Reading a nanobody interface with a UPF0033 domain protein

A lysine stands out on the helical face of the target, a UPF0033 domain-containing protein from Euryarchaeota, placing a positive charge beside a row of hydrophobic side chains. The binder is a nanobody, numbered sequentially along its chain. All structures and binding outcomes here are computed, not measured.

Target sequence: MELKLKQIEDGVFELDVRGNACPFPQIYTELALKKIGDARLEIITDNPPSARDLPIVLKKRGYQVESEKEGDHWRIKIWK

Starting nanobody: EVQLVESGGGLVQAGGSLRLSCVASGIDIIHHYMAWYRQPPGNERDWVATISEDSTYYADSVKGRFTVSRDNAKNTLYLQMNSLEPEDTATYYCWDADNEIWGQGTLVTVSS

Folding the sequences together gives this model.
């Protein structure tokens, strides 16, 4: 249950949630956003429903979101 | 020191109800992601429910039967369990996801 945030650049964190089914990619993303404050977050998921739905949910909550497929997974970039 | 203490477990017949409590001390849980997990005998710990400031989430196996809630004035997390089945037999654990701290567990036994 440990949330493993990795700082990949100044003010940018990465969270790898591959291997997780709904609702955990969203729960872990929300926890990460709470911990990092105004920093940027990049989520790695291999779950197609999460790659489709996370951008929708986060945009409704006022985040800027870009999603890019990278081979067998998605990278979802989140900032304010 | 931060502690989570569960209570309210016991023996109940199938179809019955129980309400579990998790009292937090040393921290204020009002803004935390709090969760219930359960460990059936001889099995791994399974997720049951999560509550955040804004939302609740449930495992499919408990949807419609279990309700997670909290009382901010008492710094307490609850799990209302209705329509209990023998498969719900487990030790139930409280989890504070923000602090990554477990409670010690409370045993629920559902007899047929």

In the starting model, binder Asp98 forms a salt bridge with that lysine, Lys34. Binder Tyr33 lies against target Ile27, Glu30 and Leu31, and binder Tyr57 against target Pro23 and Ile27. Each variant is made from the working design, the best so far, and only improvements are carried forward.

Problem: Does Y33R+Y57F outperform the starting design?

Solution: No, it is predicted to bind far worse, and no reliable complex emerges. In CDR1, Tyr33 offers a ring for packing and a hydrogen bond to target Glu30. Arginine may replace that ring poorly despite its complementary charge, though Tyr57 in CDR2 changes too.

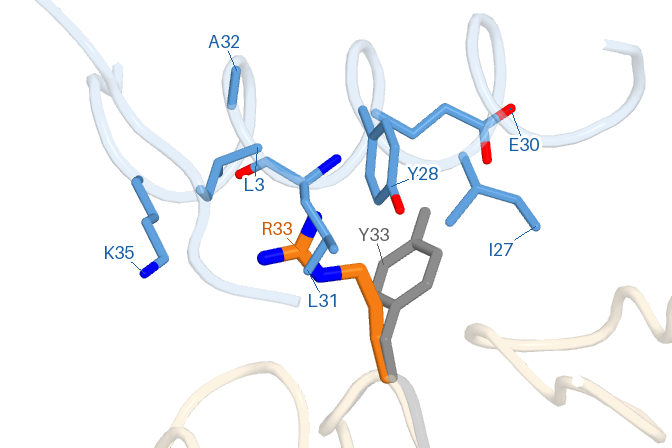
Y33R is laid onto the earlier pose, with the old side chain gray, the new one orange and target residues, including Ile27, Glu30 and Leu31, blue. Here and below, any dashes link polar atoms that lie close in one sampled model; some don't hold up in repeat predictions, and the text doesn't count them.

Problem: Where does S55D+D98W land relative to the working design?

Solution: Far below it in predicted binding, with no dependable pose. Ser55 in CDR2 has no steady contact to lose, so the likelier cause is removing the salt bridge between Asp98 in CDR3 and target Lys34.

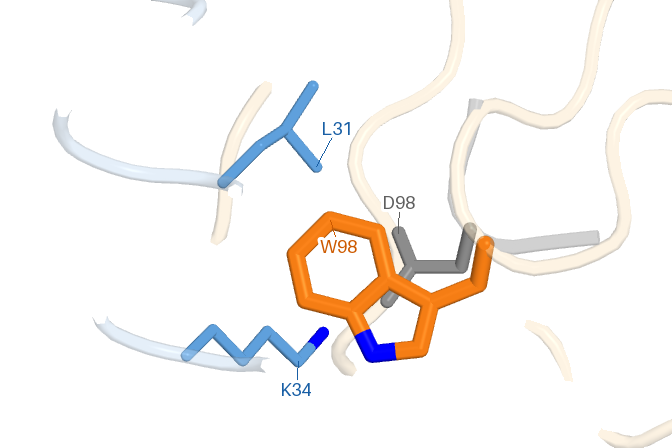
D98W is overlaid on the earlier pose beside target Leu31 and Lys34.

Problem: What does Y57F+W95R do to target engagement?

Solution: Little change is predicted, so the starting design stays. Phe57 still covers target Pro23 and Ile27 and adds Gln26, while Arg95 in CDR3 only grazes target Met1, where tryptophan rested. The ring at 57 seems to matter more than its hydroxyl.

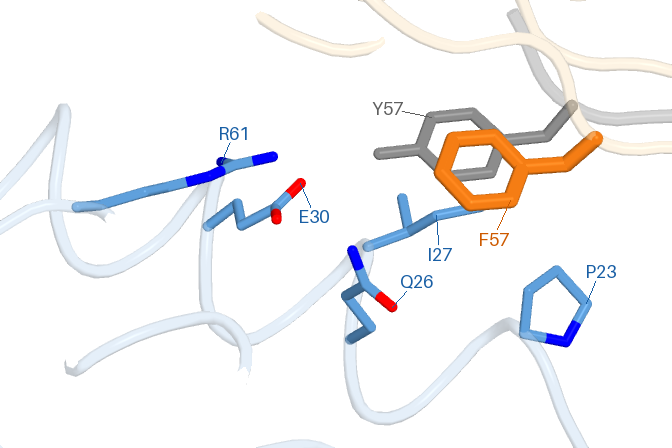
Y57F is shown with target Pro23, Gln26 and Ile27.

Problem: Would D54L+A97M hurt binding?

Solution: No, it is predicted to help, and it becomes the working design. In CDR2, Leu54 reaches target Arg61, where aspartate made no lasting contact. In CDR3, Met97 meets target Ile27, whereas alanine touched Leu31. Both mutations add nonpolar surface, and either could supply the gain.

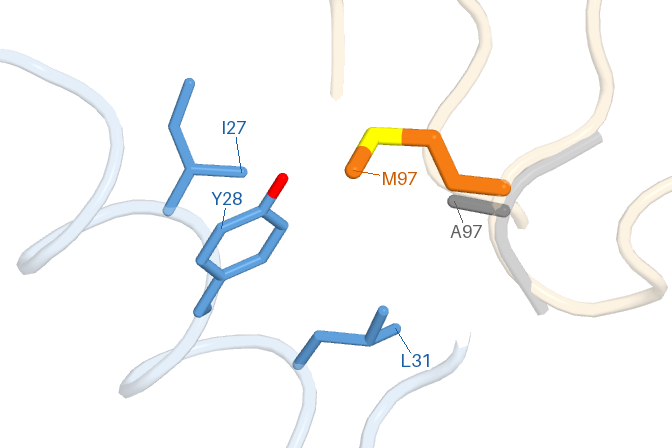
A97M is shown with target Ile27, Tyr28 and Leu31.

Problem: Does L54A+D98N outperform the new working design?

Solution: No, its computed binding is weaker. Ala54 falls short of target Arg61, and Asn98 gives up the Lys34 salt bridge, merely brushing target Leu31. Asparagine has aspartate's size without its charge, which suggests that charge matters, although the two losses cannot be separated.

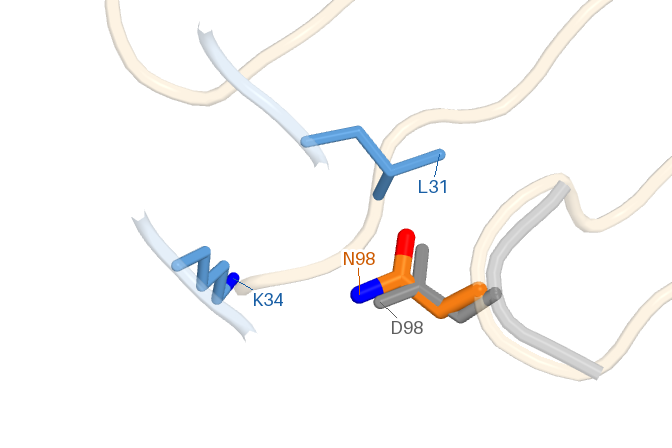
D98N is shown with target Leu31 and Lys34.

Problem: Where does Y33D+Y57L land?

Solution: Far below the working design in the prediction, without a trustworthy pose. Both binder tyrosines provide packing and, in this design, hydrogen bonds to target Glu30. The variant removes both rings and puts a negative charge near that glutamate, which probably repels it.

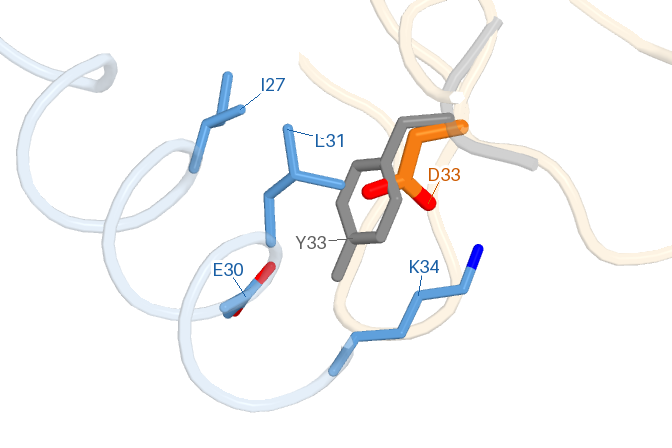
Y33D is overlaid on the earlier pose near target Ile27, Glu30, Leu31 and Lys34.

Problem: What follows from M97G+D98R for target engagement?

Solution: Much weaker engagement is expected, and the binder cannot be placed reliably. Glycine removes the side chain that meets target Ile27 and may loosen CDR3, while arginine would face target Lys34 with a like charge.

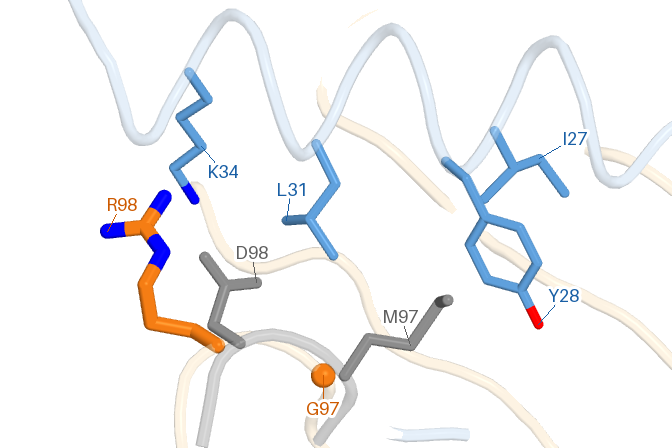
M97G+D98R is overlaid on the earlier pose near target Ile27, Tyr28, Leu31 and Lys34.

Problem: Would Y33H+Y57R hurt binding?

Solution: Yes, predicted binding suffers greatly, and the pose is uncertain. Histidine and arginine could in principle donate hydrogen bonds to target Glu30, but they probably cover the hydrophobic Pro23, Ile27 and Leu31 less well than the tyrosines do.

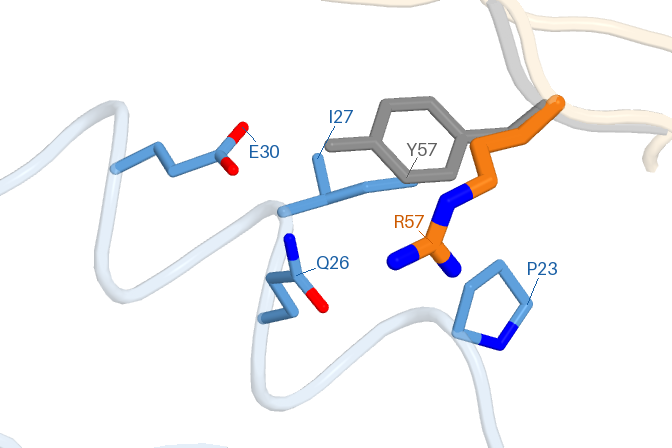
Y57R is overlaid on the earlier pose near target Pro23, Gln26, Ile27 and Glu30.

Problem: Does H32Y+Y57D outperform the working design?

Solution: No, it is modelled as far worse, with no convincing complex. His32 in CDR1 only skims target Lys34, so suspicion falls on Asp57, which would strip the ring from target Pro23 and Ile27 and bring an acid close to Glu30.

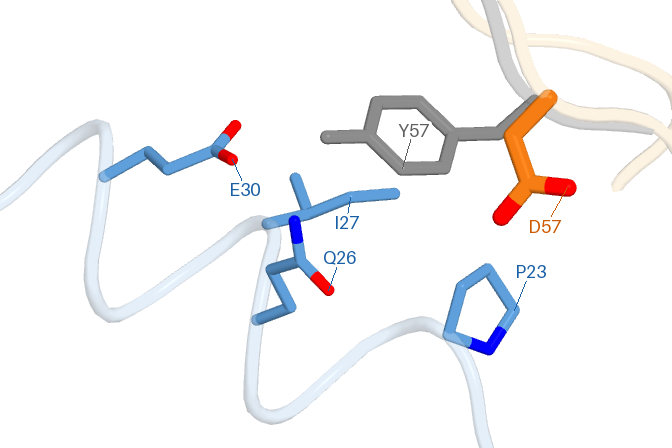
Y57D is overlaid on the earlier pose beside target Pro23, Gln26, Ile27 and Glu30.

Problem: Where does L54W+Y57L land?

Solution: Below the working design in predicted binding. Trp54 still leans on target Arg61, and Leu57 keeps target Pro23 and Ile27 but loses the hydrogen bond to Glu30. Hydrophobicity alone may not suffice at 57, or tryptophan may suit 54 less well than leucine.

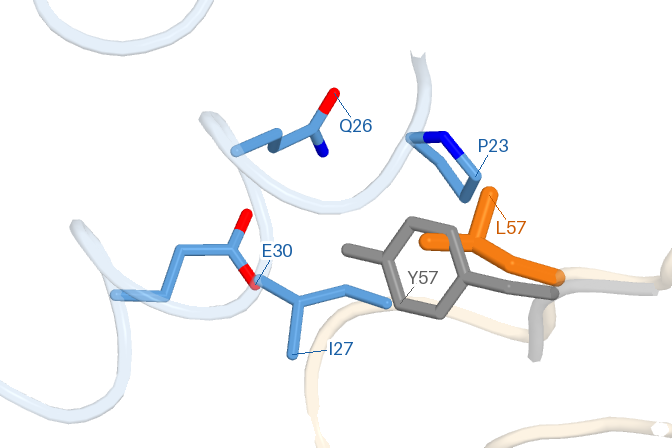
Y57L is shown with target Pro23, Gln26, Ile27 and Glu30.

Problem: How does H32L+D98V affect target engagement?

Solution: Predicted engagement drops sharply, leaving no dependable pose. Binder His32 has little contact to give up, whereas valine cannot replace the ion pair between Asp98 and target Lys34. That loss is the more plausible cause.

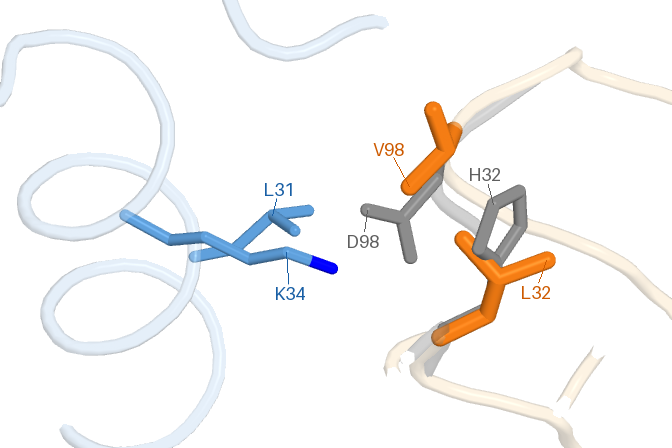
H32L+D98V is overlaid on the earlier pose beside target Leu31 and Lys34.

Problem: Would M97T+D98K hurt binding?

Solution: Yes, a large loss is predicted, and the binder's placement is unresolved. Threonine has less reach toward target Ile27 than methionine, and lysine at 98 presumably turns attraction to target Lys34 into repulsion.

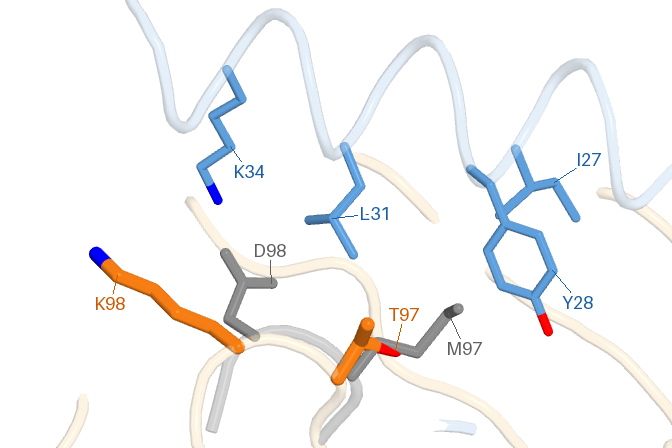
M97T+D98K is overlaid on the earlier pose near target Ile27, Tyr28, Leu31 and Lys34.

Problem: Does L54D+E100D outperform the working design?

Solution: No, it is expected to bind less well. In CDR3, Asp100 trades glutamate's closeness to target Glu2 for packing on Met1 and a hydrogen bond to its backbone. However, Asp54 loses target Arg61 and Met97 loses target Ile27, which apparently outweighs any benefit.

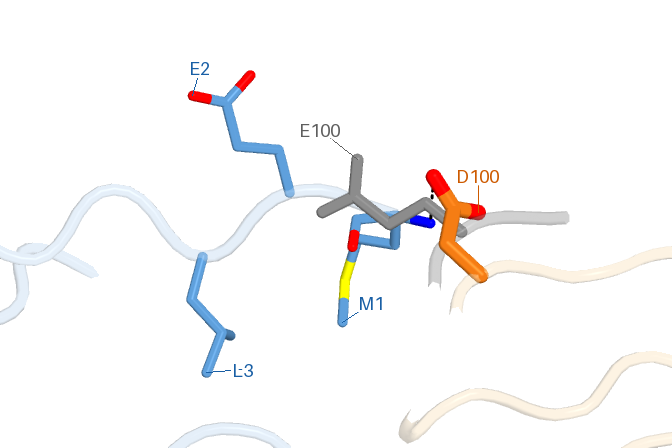
E100D is shown with target Met1, Glu2 and Leu3.

Problem: Where does Y33S+Y57N land?

Solution: Below the working design in computed binding. Ser33 makes only glancing contacts, and Asn57 retains just target Pro23. Binder Ser52 picks up a hydrogen bond to target Glu30, and Leu54 gains target Gln26 and Val57, which may soften the loss of both rings.

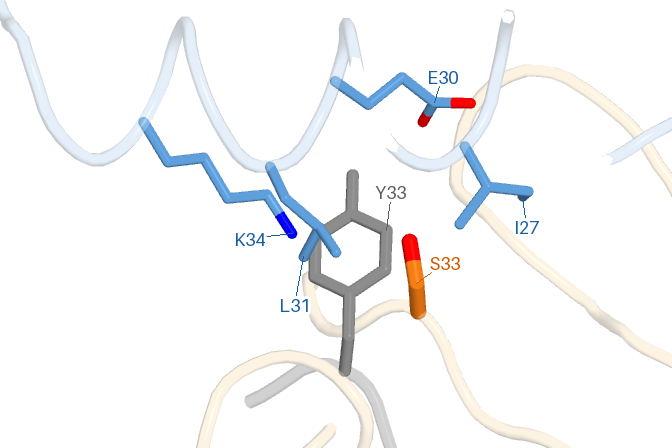
Y33S is shown with target Ile27, Glu30, Leu31 and Lys34.

Problem: What does H32A+E100N do to target engagement?

Solution: Stronger engagement is predicted, and both mutations are carried forward. Asn100 removes a negative charge near target Glu2, rests against Met1 and hydrogen-bonds to its backbone. Ala32, like histidine, hardly reaches target Lys34. Elsewhere, Tyr33 gains packing on Lys34 and Tyr57 a hydrogen bond to target Gln26, while Met97 leaves Ile27. The gain may be shared among several of these changes.

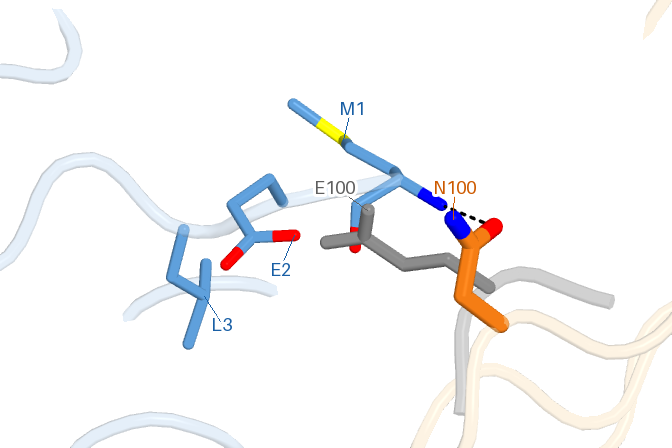
E100N is shown with target Met1, Glu2 and Leu3.

Problem: Would L54D+M97I hurt binding?

Solution: Yes, modelled binding suffers badly. Leu54 lies against target Glu30 and Arg61, whereas aspartate only grazes Arg61. Ile97 keeps methionine's contact with target Leu31, yet the Asp98 salt bridge disappears, as does the packing of Tyr33 on Lys34 and Trp95 on Met1. Branched isoleucine may shift CDR3, adding to the cost of losing leucine.

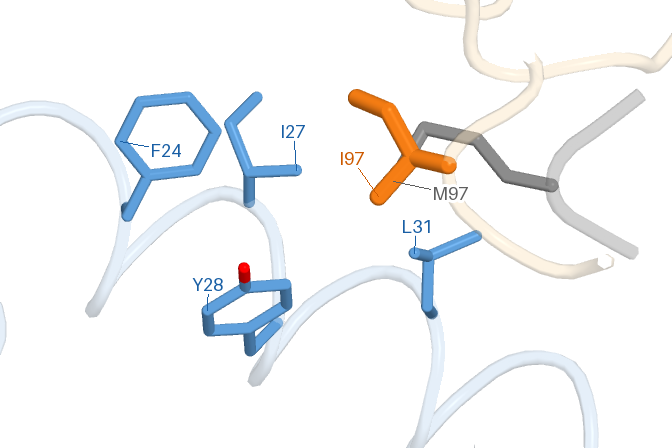
M97I is shown with target Phe24, Ile27, Tyr28 and Leu31.

Problem: Does Y33F+N100E outperform the working design?

Solution: No, the two are predicted to perform alike, so neither mutation is kept. Phe33 preserves the packing on target Glu30, Leu31 and Lys34, and binder Ser52 takes over the hydrogen bond to Glu30, suggesting that the hydroxyl is dispensable. Glu100 loses asparagine's hold on target Met1, while Met97 regains Ile27, so gains and losses may cancel.

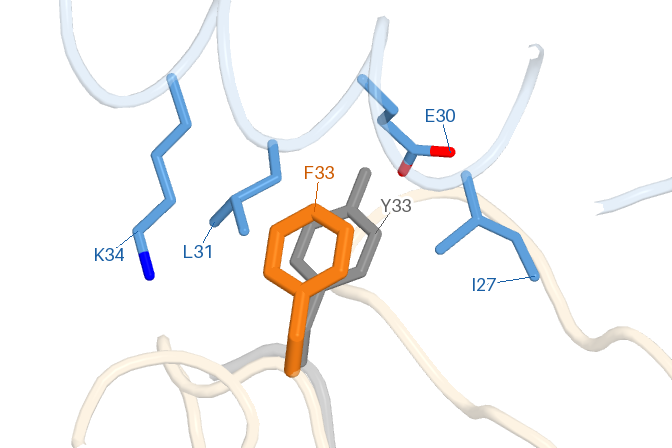
Y33F is shown with target Ile27, Glu30, Leu31 and Lys34.

Problem: Where does Y33F+D98E land?

Solution: Above the working design in predicted binding, so it takes over. Glu98 keeps the salt bridge to target Lys34, and its longer chain also lies along Leu31 and Lys34. Phe33 retains the ring contacts but loses its hydrogen bond, while binder Ser52 bonds to target Glu30 and Ser55 to Arg61. Glutamate's reach is a plausible benefit, though neither mutation is tested alone.

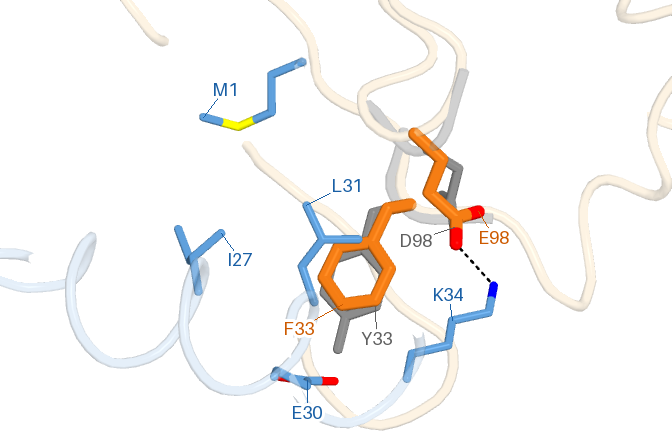
Y33F+D98E is shown with target Ile27, Glu30, Leu31 and Lys34.

Problem: What follows from S55Y+Y57H for target engagement?

Solution: Much weaker engagement is predicted. Tyr55 meets target Glu30 and Val57 but forfeits serine's hydrogen bond to Arg61, and binder Leu54 loses Glu30. Binder His57 keeps target Pro23 and Ile27 but drops the packing on Gln26 and the hydrogen bonds to Gln26 and Glu30. The new packing seems a poor trade for this polar network.

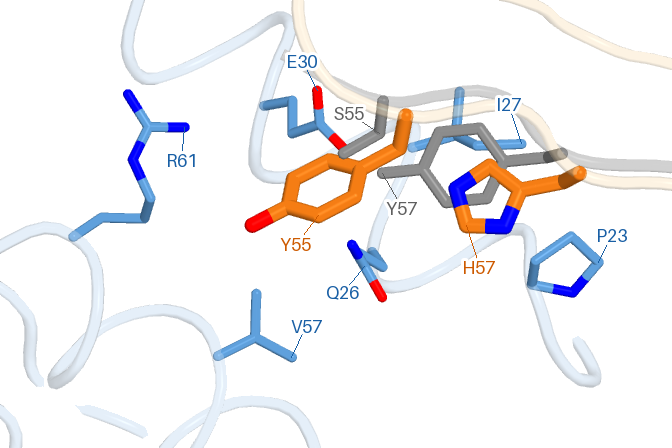
S55Y+Y57H is shown with target Pro23, Gln26, Ile27, Glu30, Val57 and Arg61.

The best design overall carries H32A+Y33F+D54L+A97M+D98E+E100N. It is predicted to bind far better than the start, with a confidently modelled interface.

Final nanobody: EVQLVESGGGLVQAGGSLRLSCVASGIDIIHAFMAWYRQPPGNERDWVATISELSTYYADSVKGRFTVSRDNAKNTLYLQMNSLEPEDTATYYCWDMENNIWGQGTLVTVSS

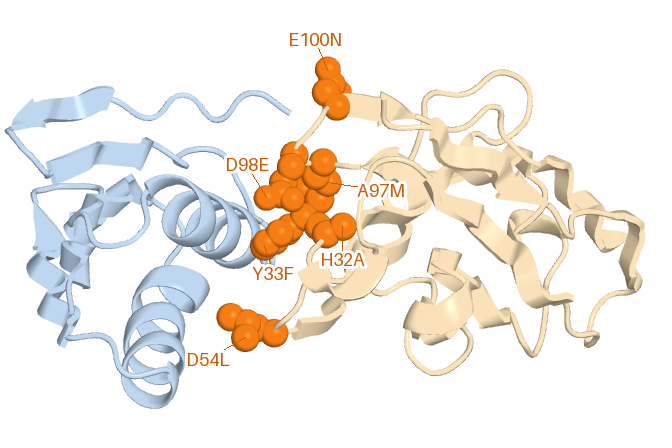
The final complex shows the target in pale blue, the binder in pale orange and the side chains that differ from the start as orange spheres.

What does this target want from a binder? The predictions favor an acid at binder position 98 to pair with target Lys34, with glutamate adding packing on Leu31. They also favor tyrosine or phenylalanine at 33 and 57, covering the target from Pro23 to Lys34. The best design uses Phe33 and Tyr57, whose hydroxyl can serve target Gln26 and Glu30.

Around this core, the favored design has leucine at 54 against target Glu30 and Arg61, with serines at 52 and 55 hydrogen-bonding to the same pair. Binder Trp95, flexible Met97 and neutral Asn100 gather at target Met1. Framework Trp47 covers target Pro23 and Phe24, Thr50 meets Ile27, and binder His31 makes a backbone hydrogen bond to Lys34, though these three positions are never varied.

The predictions argue against a neutral or positive residue at 98, small or charged replacements for the two rings, and giving up leucine at 54. Because the mutations always come in pairs, each preference is an inference from the pattern across variants.